A minibinder for a Roseovarius Hpt domain-containing protein

A lone phenylalanine, set in a loop near the end of the target chain, is the only aromatic residue in the site considered here. Beside it lies a helical surface where aspartates and glutamates surround a few leucines and an isoleucine. The target is an Hpt domain-containing protein from Roseovarius, possibly a single domain of it, and the binder is an 85-residue minibinder.

Target sequence: MLGEHHSEKMPESMRRGIETLRVKFVDEMDSRILSIEAAVADIRNYETCTEAASAIAIAAHNLAGLAPSLGFEEIGTVAAETEQLWEKVRENALLRQCSESERQPALAKVEALLDLLEKTLEEEPFALCAS

Starting binder: SPSQARVLQVFHVVAMRYVYFVRNPEVMEKLLEAIEEYKEKILEAAEEGDVDRMRELLEEFKEEAQELYELNEILVAEEEAAAAQ

Here is the predicted structure of the unmutated complex.
Amino acid sequence: MLGEHHSEKMPESMRRGIETLRVKFVDEMDSRILSIEAAVADIRNYETCTEAASAIAIAAHNLAGLAPSLGFEEIGTVAAETEQLWEKVRENALLRQCSESERQPALAKVEALLDLLEKTLEEEPFALCAS
Amino acid sequence: SPSQARVLQVFHVVAMRYVYFVRNPEVMEKLLEAIEEYKEKILEAAEEGDVDRMRELLEEFKEEAQELYELNEILVAEEEAAAAQ
Repeated sequence: MLGEHHSEKMPESMRRGIETLRVKFVDEMDSRILSIEAAVADIRNYETCTEAASAIAIAAHNLAGLAPSLGFEEIGTVAAETEQLWEKVRENALLRQCSESERQPALAKVEALLDLLEKTLEEEPFALCAS
Repeated sequence: SPSQARVLQVFHVVAMRYVYFVRNPEVMEKLLEAIEEYKEKILEAAEEGDVDRMRELLEEFKEEAQELYELNEILVAEEEAAAAQ
């Protein structure tokens, strides 16, 4: 082992802390996916539901804030775009200005977000938390 | 429907995670029984188009699976303690 080099050095305690948060993020992913999907279903069933649009925007906001720091850059980017589109949908629903040309891109983006979250749930290291 | 497929995929991934971590054979038997039971119930709800019920069943499964996993951890710890004397 003489001469072995680690080109990207981070304090071990910091690396462990980030990995712990990353595992927790993935462990909670199933709940995030299901809550976002429920809100999307409400939008498809009720056309204009401000509560569902708000729920999507809030969930996307939280992902956009958290995911990049844990190494999930693509989730962060798509979540930020999702938030922006769904804030607009919510605002227009409050003004009773429902538009399919606005809803279609918003639905496409949140479905892309859900696909990324599902892929992350399937592919990332996992642990179960004991209570 | 896309919602149904999403719930089913989440169920399968969650179930497989519990299977990966359970080591006690008696707990594994109970877990596999729970997985099959809930899979059947979720598919029945899907045939009825009741996605809300599908989500409720998945949460019920998670609660049962978590209890089994916690029992597994107790039993494994007891087995390891007994082996170490």

The binder meets the target with helices 1 and 3. Helix 1 runs from the target's E37, past E118, to the loop bearing F126 and L128, while helix 3 lies along the target's D30, L34 and A38. All structures and outcomes here are computational predictions, judged by a score of the interface, and none is measured. Each step mutates the binder and compares it with the baseline, the best design so far.

Step 1. R6F is far inferior to the baseline by the score. The binder's R6, on helix 1, lies against the target's I33, E37 and L114 and forms salt bridges with E37, E111, D115 and E118. With phenylalanine there, the binder cannot be placed reliably. Arginine offers a greasy stem and a charged tip, and a ring probably cannot stand in for that tip among so many carboxylates.

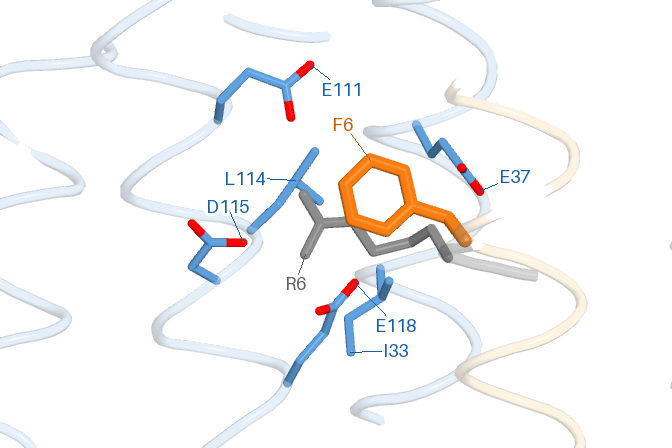
R6F beside the target's I33, E37, E111, L114, D115 and E118, with the old side chain gray, the new one orange and target residues blue. These views use one predicted model apiece and draw its polar contacts as dashes; only those that persist from model to model count as bonds in the text.

Step 2. Y20I scores about level with the baseline, which stays in place. The binder's Y20, farther along helix 1, rests on the target's F126, whereas isoleucine makes no lasting contact. This aromatic pairing looks attractive but seems to contribute little.

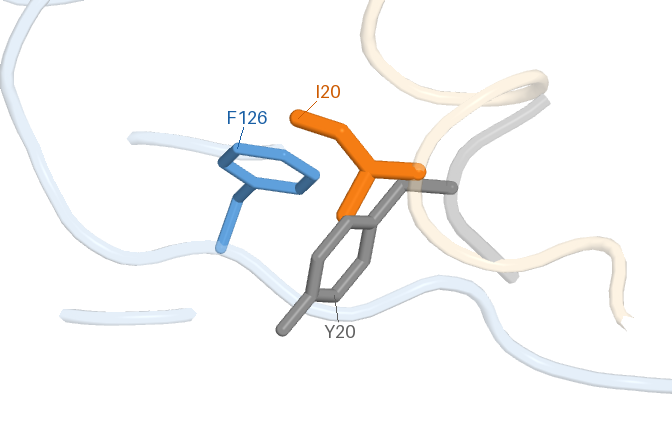
Y20I with the target's F126.

Step 3. With Y20R, the design is inferior by the score. Arginine gives up the contact with F126 and hydrogen-bonds to the backbone of the target's E122. The binder's R17 and F21 gain contacts around the loop, but its Q9 and Q66 lose hydrogen bonds to E122 and the C129 backbone. Since F126 contact was dispensable in step 2, this rearrangement is the likelier cost.

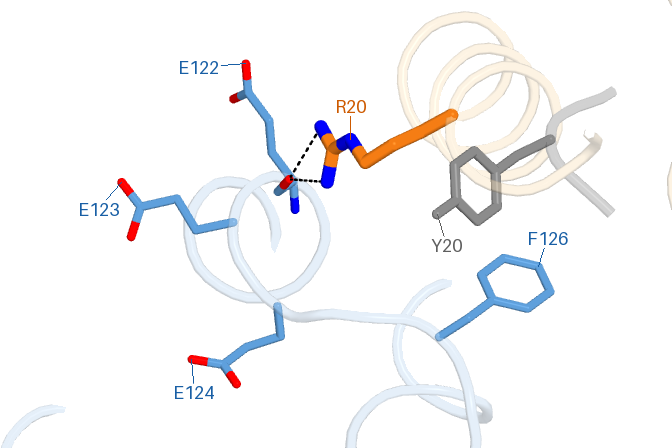
Y20R with the target's E122, E123, E124 and F126.

Step 4. Y20E leaves the score essentially unchanged and is not adopted. Like isoleucine, glutamate lets go of the target's F126 and finds no other regular partner. That a negative charge is tolerated so near an acidic target suggests this position sits at the rim of the interface.

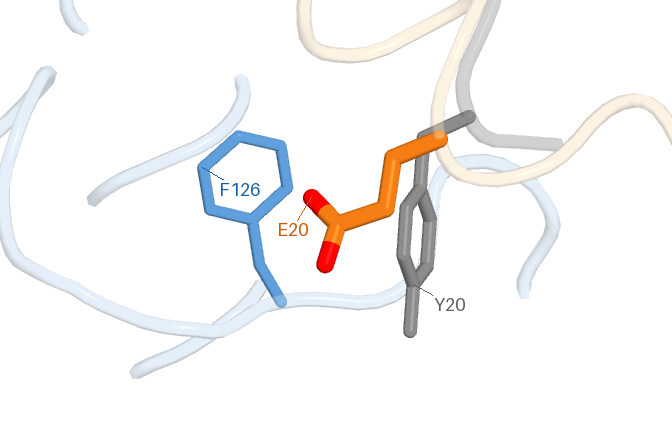
Y20E with the target's F126.

Step 5. R17K+Y20H+K62L is far inferior by the score. In the baseline, the binder's R17 pairs with the target's D27, hydrogen-bonds to the L121 backbone and leans on F126, as Y20 also does. K62, on helix 3, pairs with D30 and hydrogen-bonds to S31. The variant has no trustworthy binding pose. Putting leucine against an aspartate is a plausible cost, but the mutations arrive together and none can be singled out.

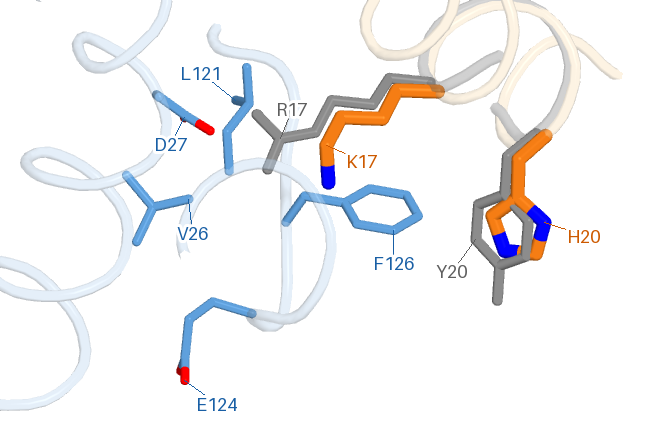
R17K+Y20H, with the variant laid onto the earlier design's pose, near the target's V26, D27, L121, E124 and F126.

Step 6. Q9R is far superior by the score and becomes the baseline. The binder's Q9, on helix 1, lies against the target's E118 and hydrogen-bonds to E122. Arginine drops that hydrogen bond but stays against E118 and forms a salt bridge with it. A larger side chain with a polar tip may cover this glutamate better, though size and charge change together here.

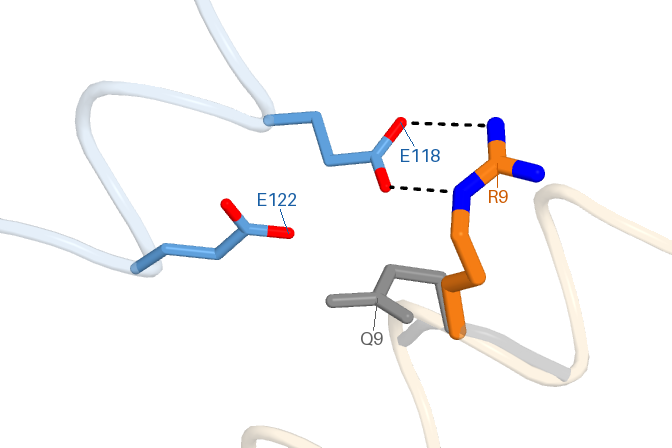
Q9R with the target's E118 and E122.

Step 7. By the score, S3W+R6N+R17L is far inferior to the new baseline. The binder's S3 hydrogen-bonds to the target's E37, R6 sits among E37, D115 and E118, and R17 holds the L121 backbone and touches F126. After the mutations, no dependable pose emerges. Losing R6 may be enough, given step 1, but the bulky tryptophan and the loss of R17 could also contribute.

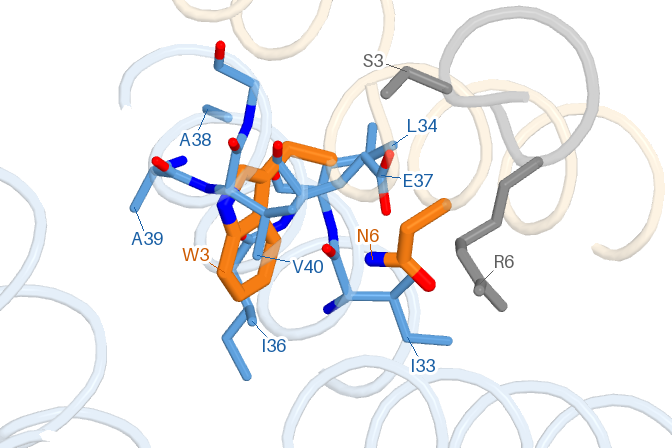
S3W+R6N, with the variant laid onto the earlier design's pose, near the target's I33, L34, E37, A38 and A41.

Step 8. R17E is far inferior by the score. The binder's R17 donates a hydrogen bond to the backbone of the target's L121 and rests on F126, while the glutamate variant cannot be docked with confidence. Glutamate cannot donate that bond, and it brings negative charge toward an acidic surface, which probably repels it.

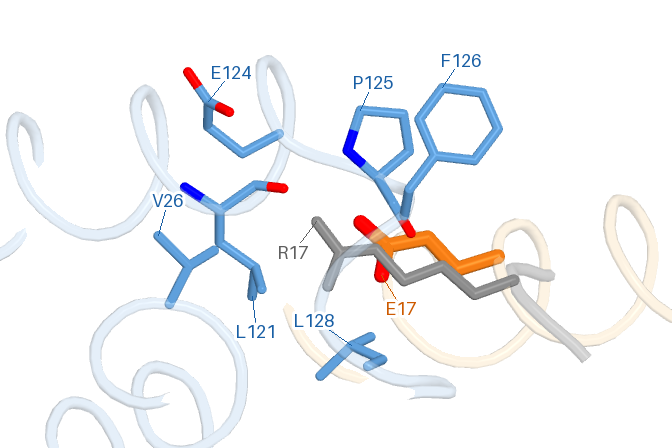
R17E with the target's V26, L121, E124, P125, F126 and L128.

Step 9. R9A gives a design that is inferior by the score. Where the binder's R9 covers the target's E118 and pairs with it, alanine only grazes it. The binder's R6 also loses its salt bridge to E37, and V7 leaves L34; new contacts from R17, R55 and K62 do not compensate. Position 9 appears to need enough length to lie along E118.

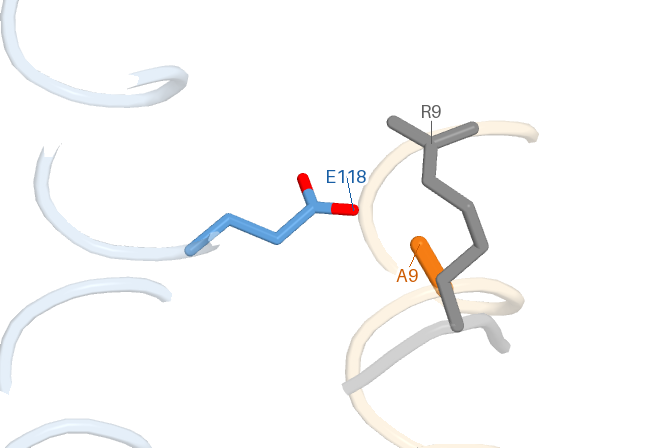
R9A with the target's E118.

Step 10. The score ranks R17M far inferior to the baseline. Methionine keeps neither the hydrogen bond to the target's L121 backbone nor the contact with F126, and the binder shifts. Its Y20 and F21 move onto C129, while V7 and V10 slip off L34 and I33. Methionine is long and flexible but neutral, so together with step 8 this points to a need for positive charge at position 17.

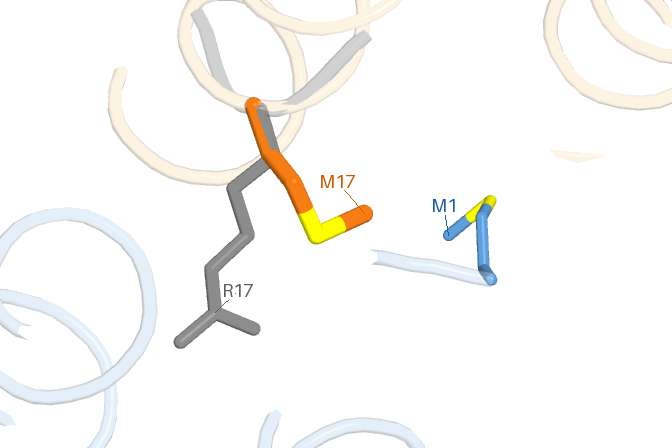
R17M, with the old binder laid onto the new pose, and the target's M1.

Step 11. K62N is inferior by the score. From helix 3, the binder's K62 lies against the target's D30, forms a salt bridge with it and hydrogen-bonds to the D27 backbone. Asparagine manages only a hydrogen bond to D30, and helix 1 loses contacts with I33 and the L121 backbone. A short neutral amide seems a poor substitute for lysine's reach and charge.

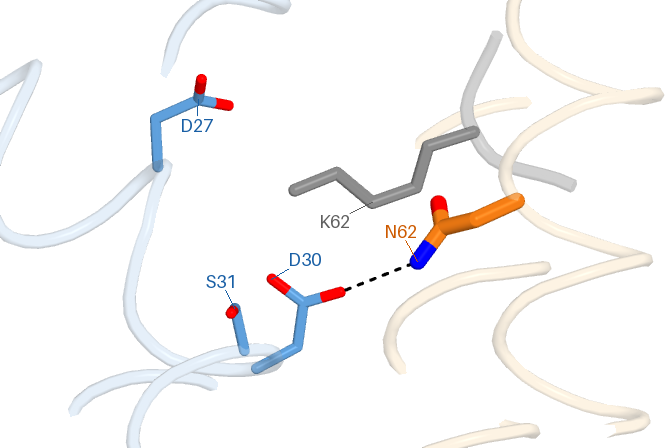
K62N with the target's D27, D30 and S31.

Step 12. R6I is far inferior by the score. Isoleucine touches the target's E37 and E118, but the salt bridges of the binder's R6 vanish, as do its contacts with I33 and L114. The binder's V7, V10 and V51 also leave L34, I33 and A38. As in step 1, a hydrophobic residue appears unsuited to this ring of acids, and neighboring contacts suffer with it.

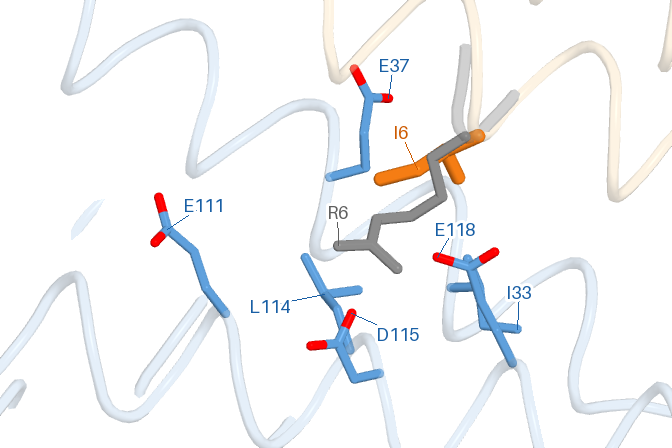
R6I with the target's I33, E37, E111, L114, D115 and E118.

Step 13. L8A is superior by the score and is carried forward alongside Q9R. Neither leucine nor alanine at this helix 1 position stays in contact with the target. Elsewhere, the binder's P2 gains the target's A38 and the S3 backbone hydrogen-bonds to E37, while R6 loses its bond to the L114 backbone and L58 leaves L34. Alanine favors helices and may subtly reseat this one, but the contacts do not clearly explain the gain.

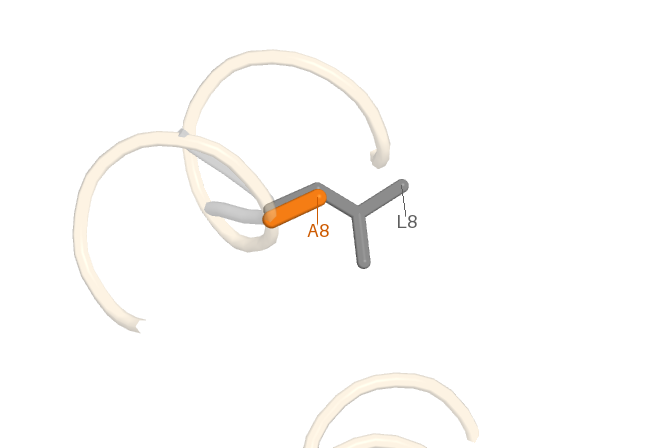
L8A, with no target residue close enough to be drawn.

Step 14. R17K+F21H+M54A is superior by the score, and all three mutations join the baseline. Lysine at 17 keeps the positive charge but trades the target's L121 backbone and F126 for L128. Histidine at 21 keeps the contact F21 has with L128 and adds F126. On helix 3, M54 only brushes L34, and alanine loses that touch. The binder's S3 side chain now hydrogen-bonds to E37 and R44, while P2 and V7 lose contacts. The gain belongs to the set, though it shows that lysine at 17, also present in step 5, can be accommodated.

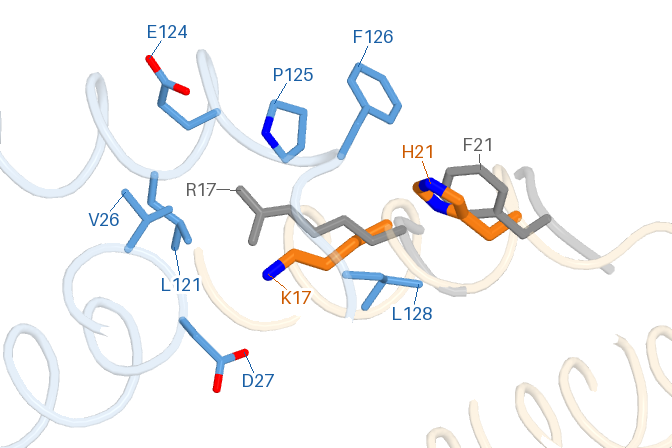
R17K+F21H with the target's V26, D27, L121, E124, P125, F126 and L128.

Step 15. R9Y ties approximately with the baseline, so R9 remains. Tyrosine still lies against the target's E118 and replaces the salt bridge with a hydrogen bond to E122. Positive charge is therefore not essential here, and a large side chain with a polar tip may be enough. The original glutamine has the same partners as tyrosine, so contacts alone do not explain its poorer showing.

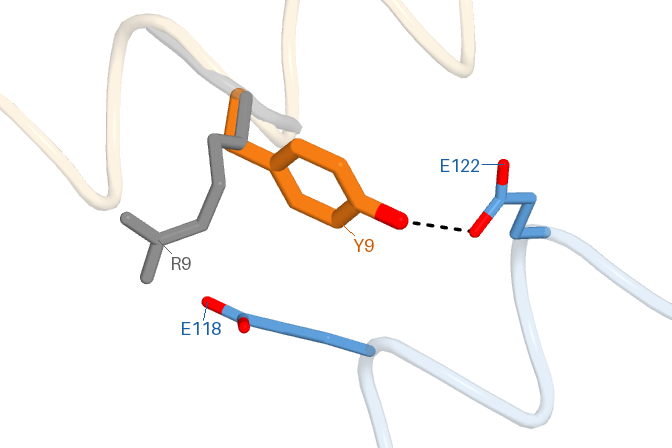
R9Y with the target's E118 and E122.

Step 16. Y20K makes no appreciable difference to the score and is not kept. Lysine loses tyrosine's contact with the target's F126 and has no consistent partner, while the binder's K17 gains L121 and the E124 backbone. With both lysine and glutamate tolerated, the cost of arginine in step 3 is unlikely to come from charge alone.

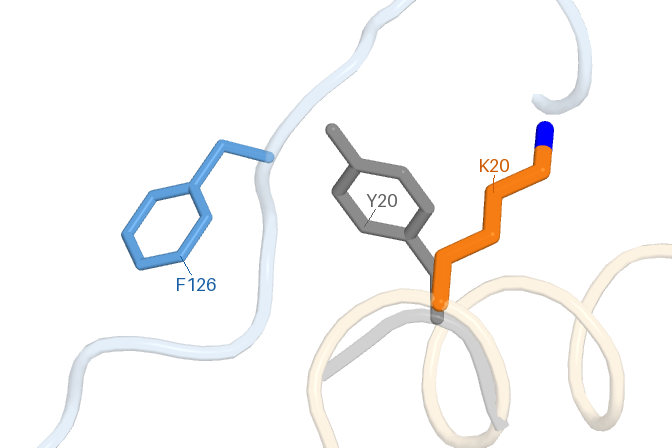
Y20K with the target's F126.

Step 17. K17R scores on a par with the baseline, which keeps its lysine. Arginine rests on the target's F126 where lysine rests on L128, and the binder's E70 picks up A130 and S131. Either basic residue serves, so the gain in step 14 probably owes more to F21H, M54A or both than to the lysine.

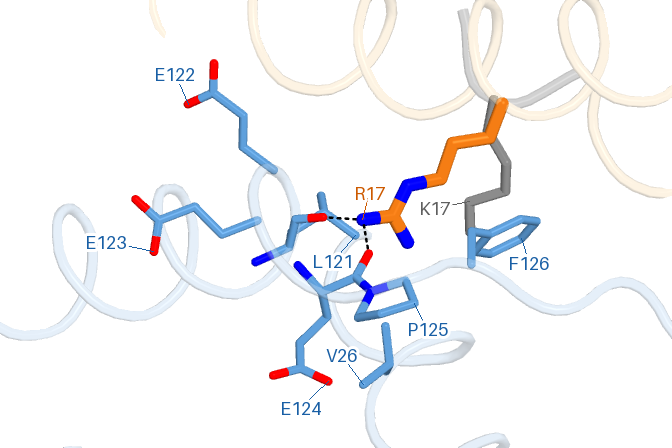
K17R with the target's V26, L121, E122, E123, E124, P125 and F126.

The best design is the baseline from step 14, carrying L8A+Q9R+R17K+F21H+M54A. It is far superior to the start by the score, and its interface is predicted with confidence.

Final binder: SPSQARVARVFHVVAMKYVYHVRNPEVMEKLLEAIEEYKEKILEAAEEGDVDRARELLEEFKEEAQELYELNEILVAEEEAAAAQ

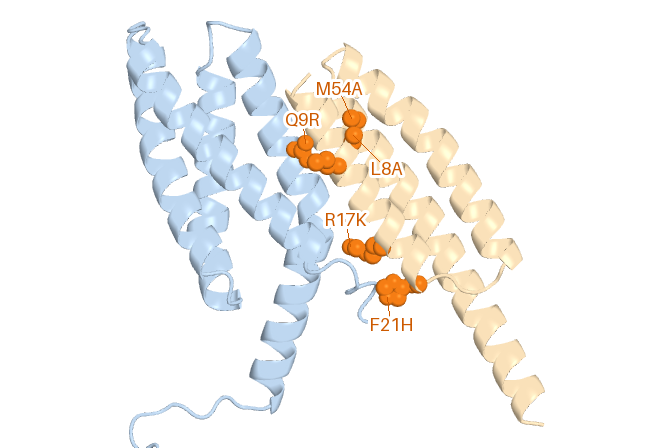
The whole final complex, with the target pale blue, the binder pale orange and the side chains that differ from the start as orange spheres.

The predictions favor a binder that meets this acidic target with long, basic side chains at particular places. Arginine at binder position 6 appears central, lying on the target's I33 and L114 while pairing with E37, E111, D115 and E118. Position 17 favors arginine or lysine beside the loop, and position 62 favors lysine against D30. Position 9 does best with a large, polar-tipped residue over E118, either arginine or tyrosine.

Around these, the binder's V10, V13 and V51 cover the target's I33, L34, L121 and A38, and Y18 and Y69 rest on L128, although no step tests these positions. Alanine is favored over leucine at 8, while histidine at 21 and alanine at 54 are supported only as part of a set. Position 20 accepts varied side chains despite touching F126.

The predictions argue against hydrophobic residues at 6, acidic or neutral replacements at 17, short side chains at 9 and 62, and arginine at 20.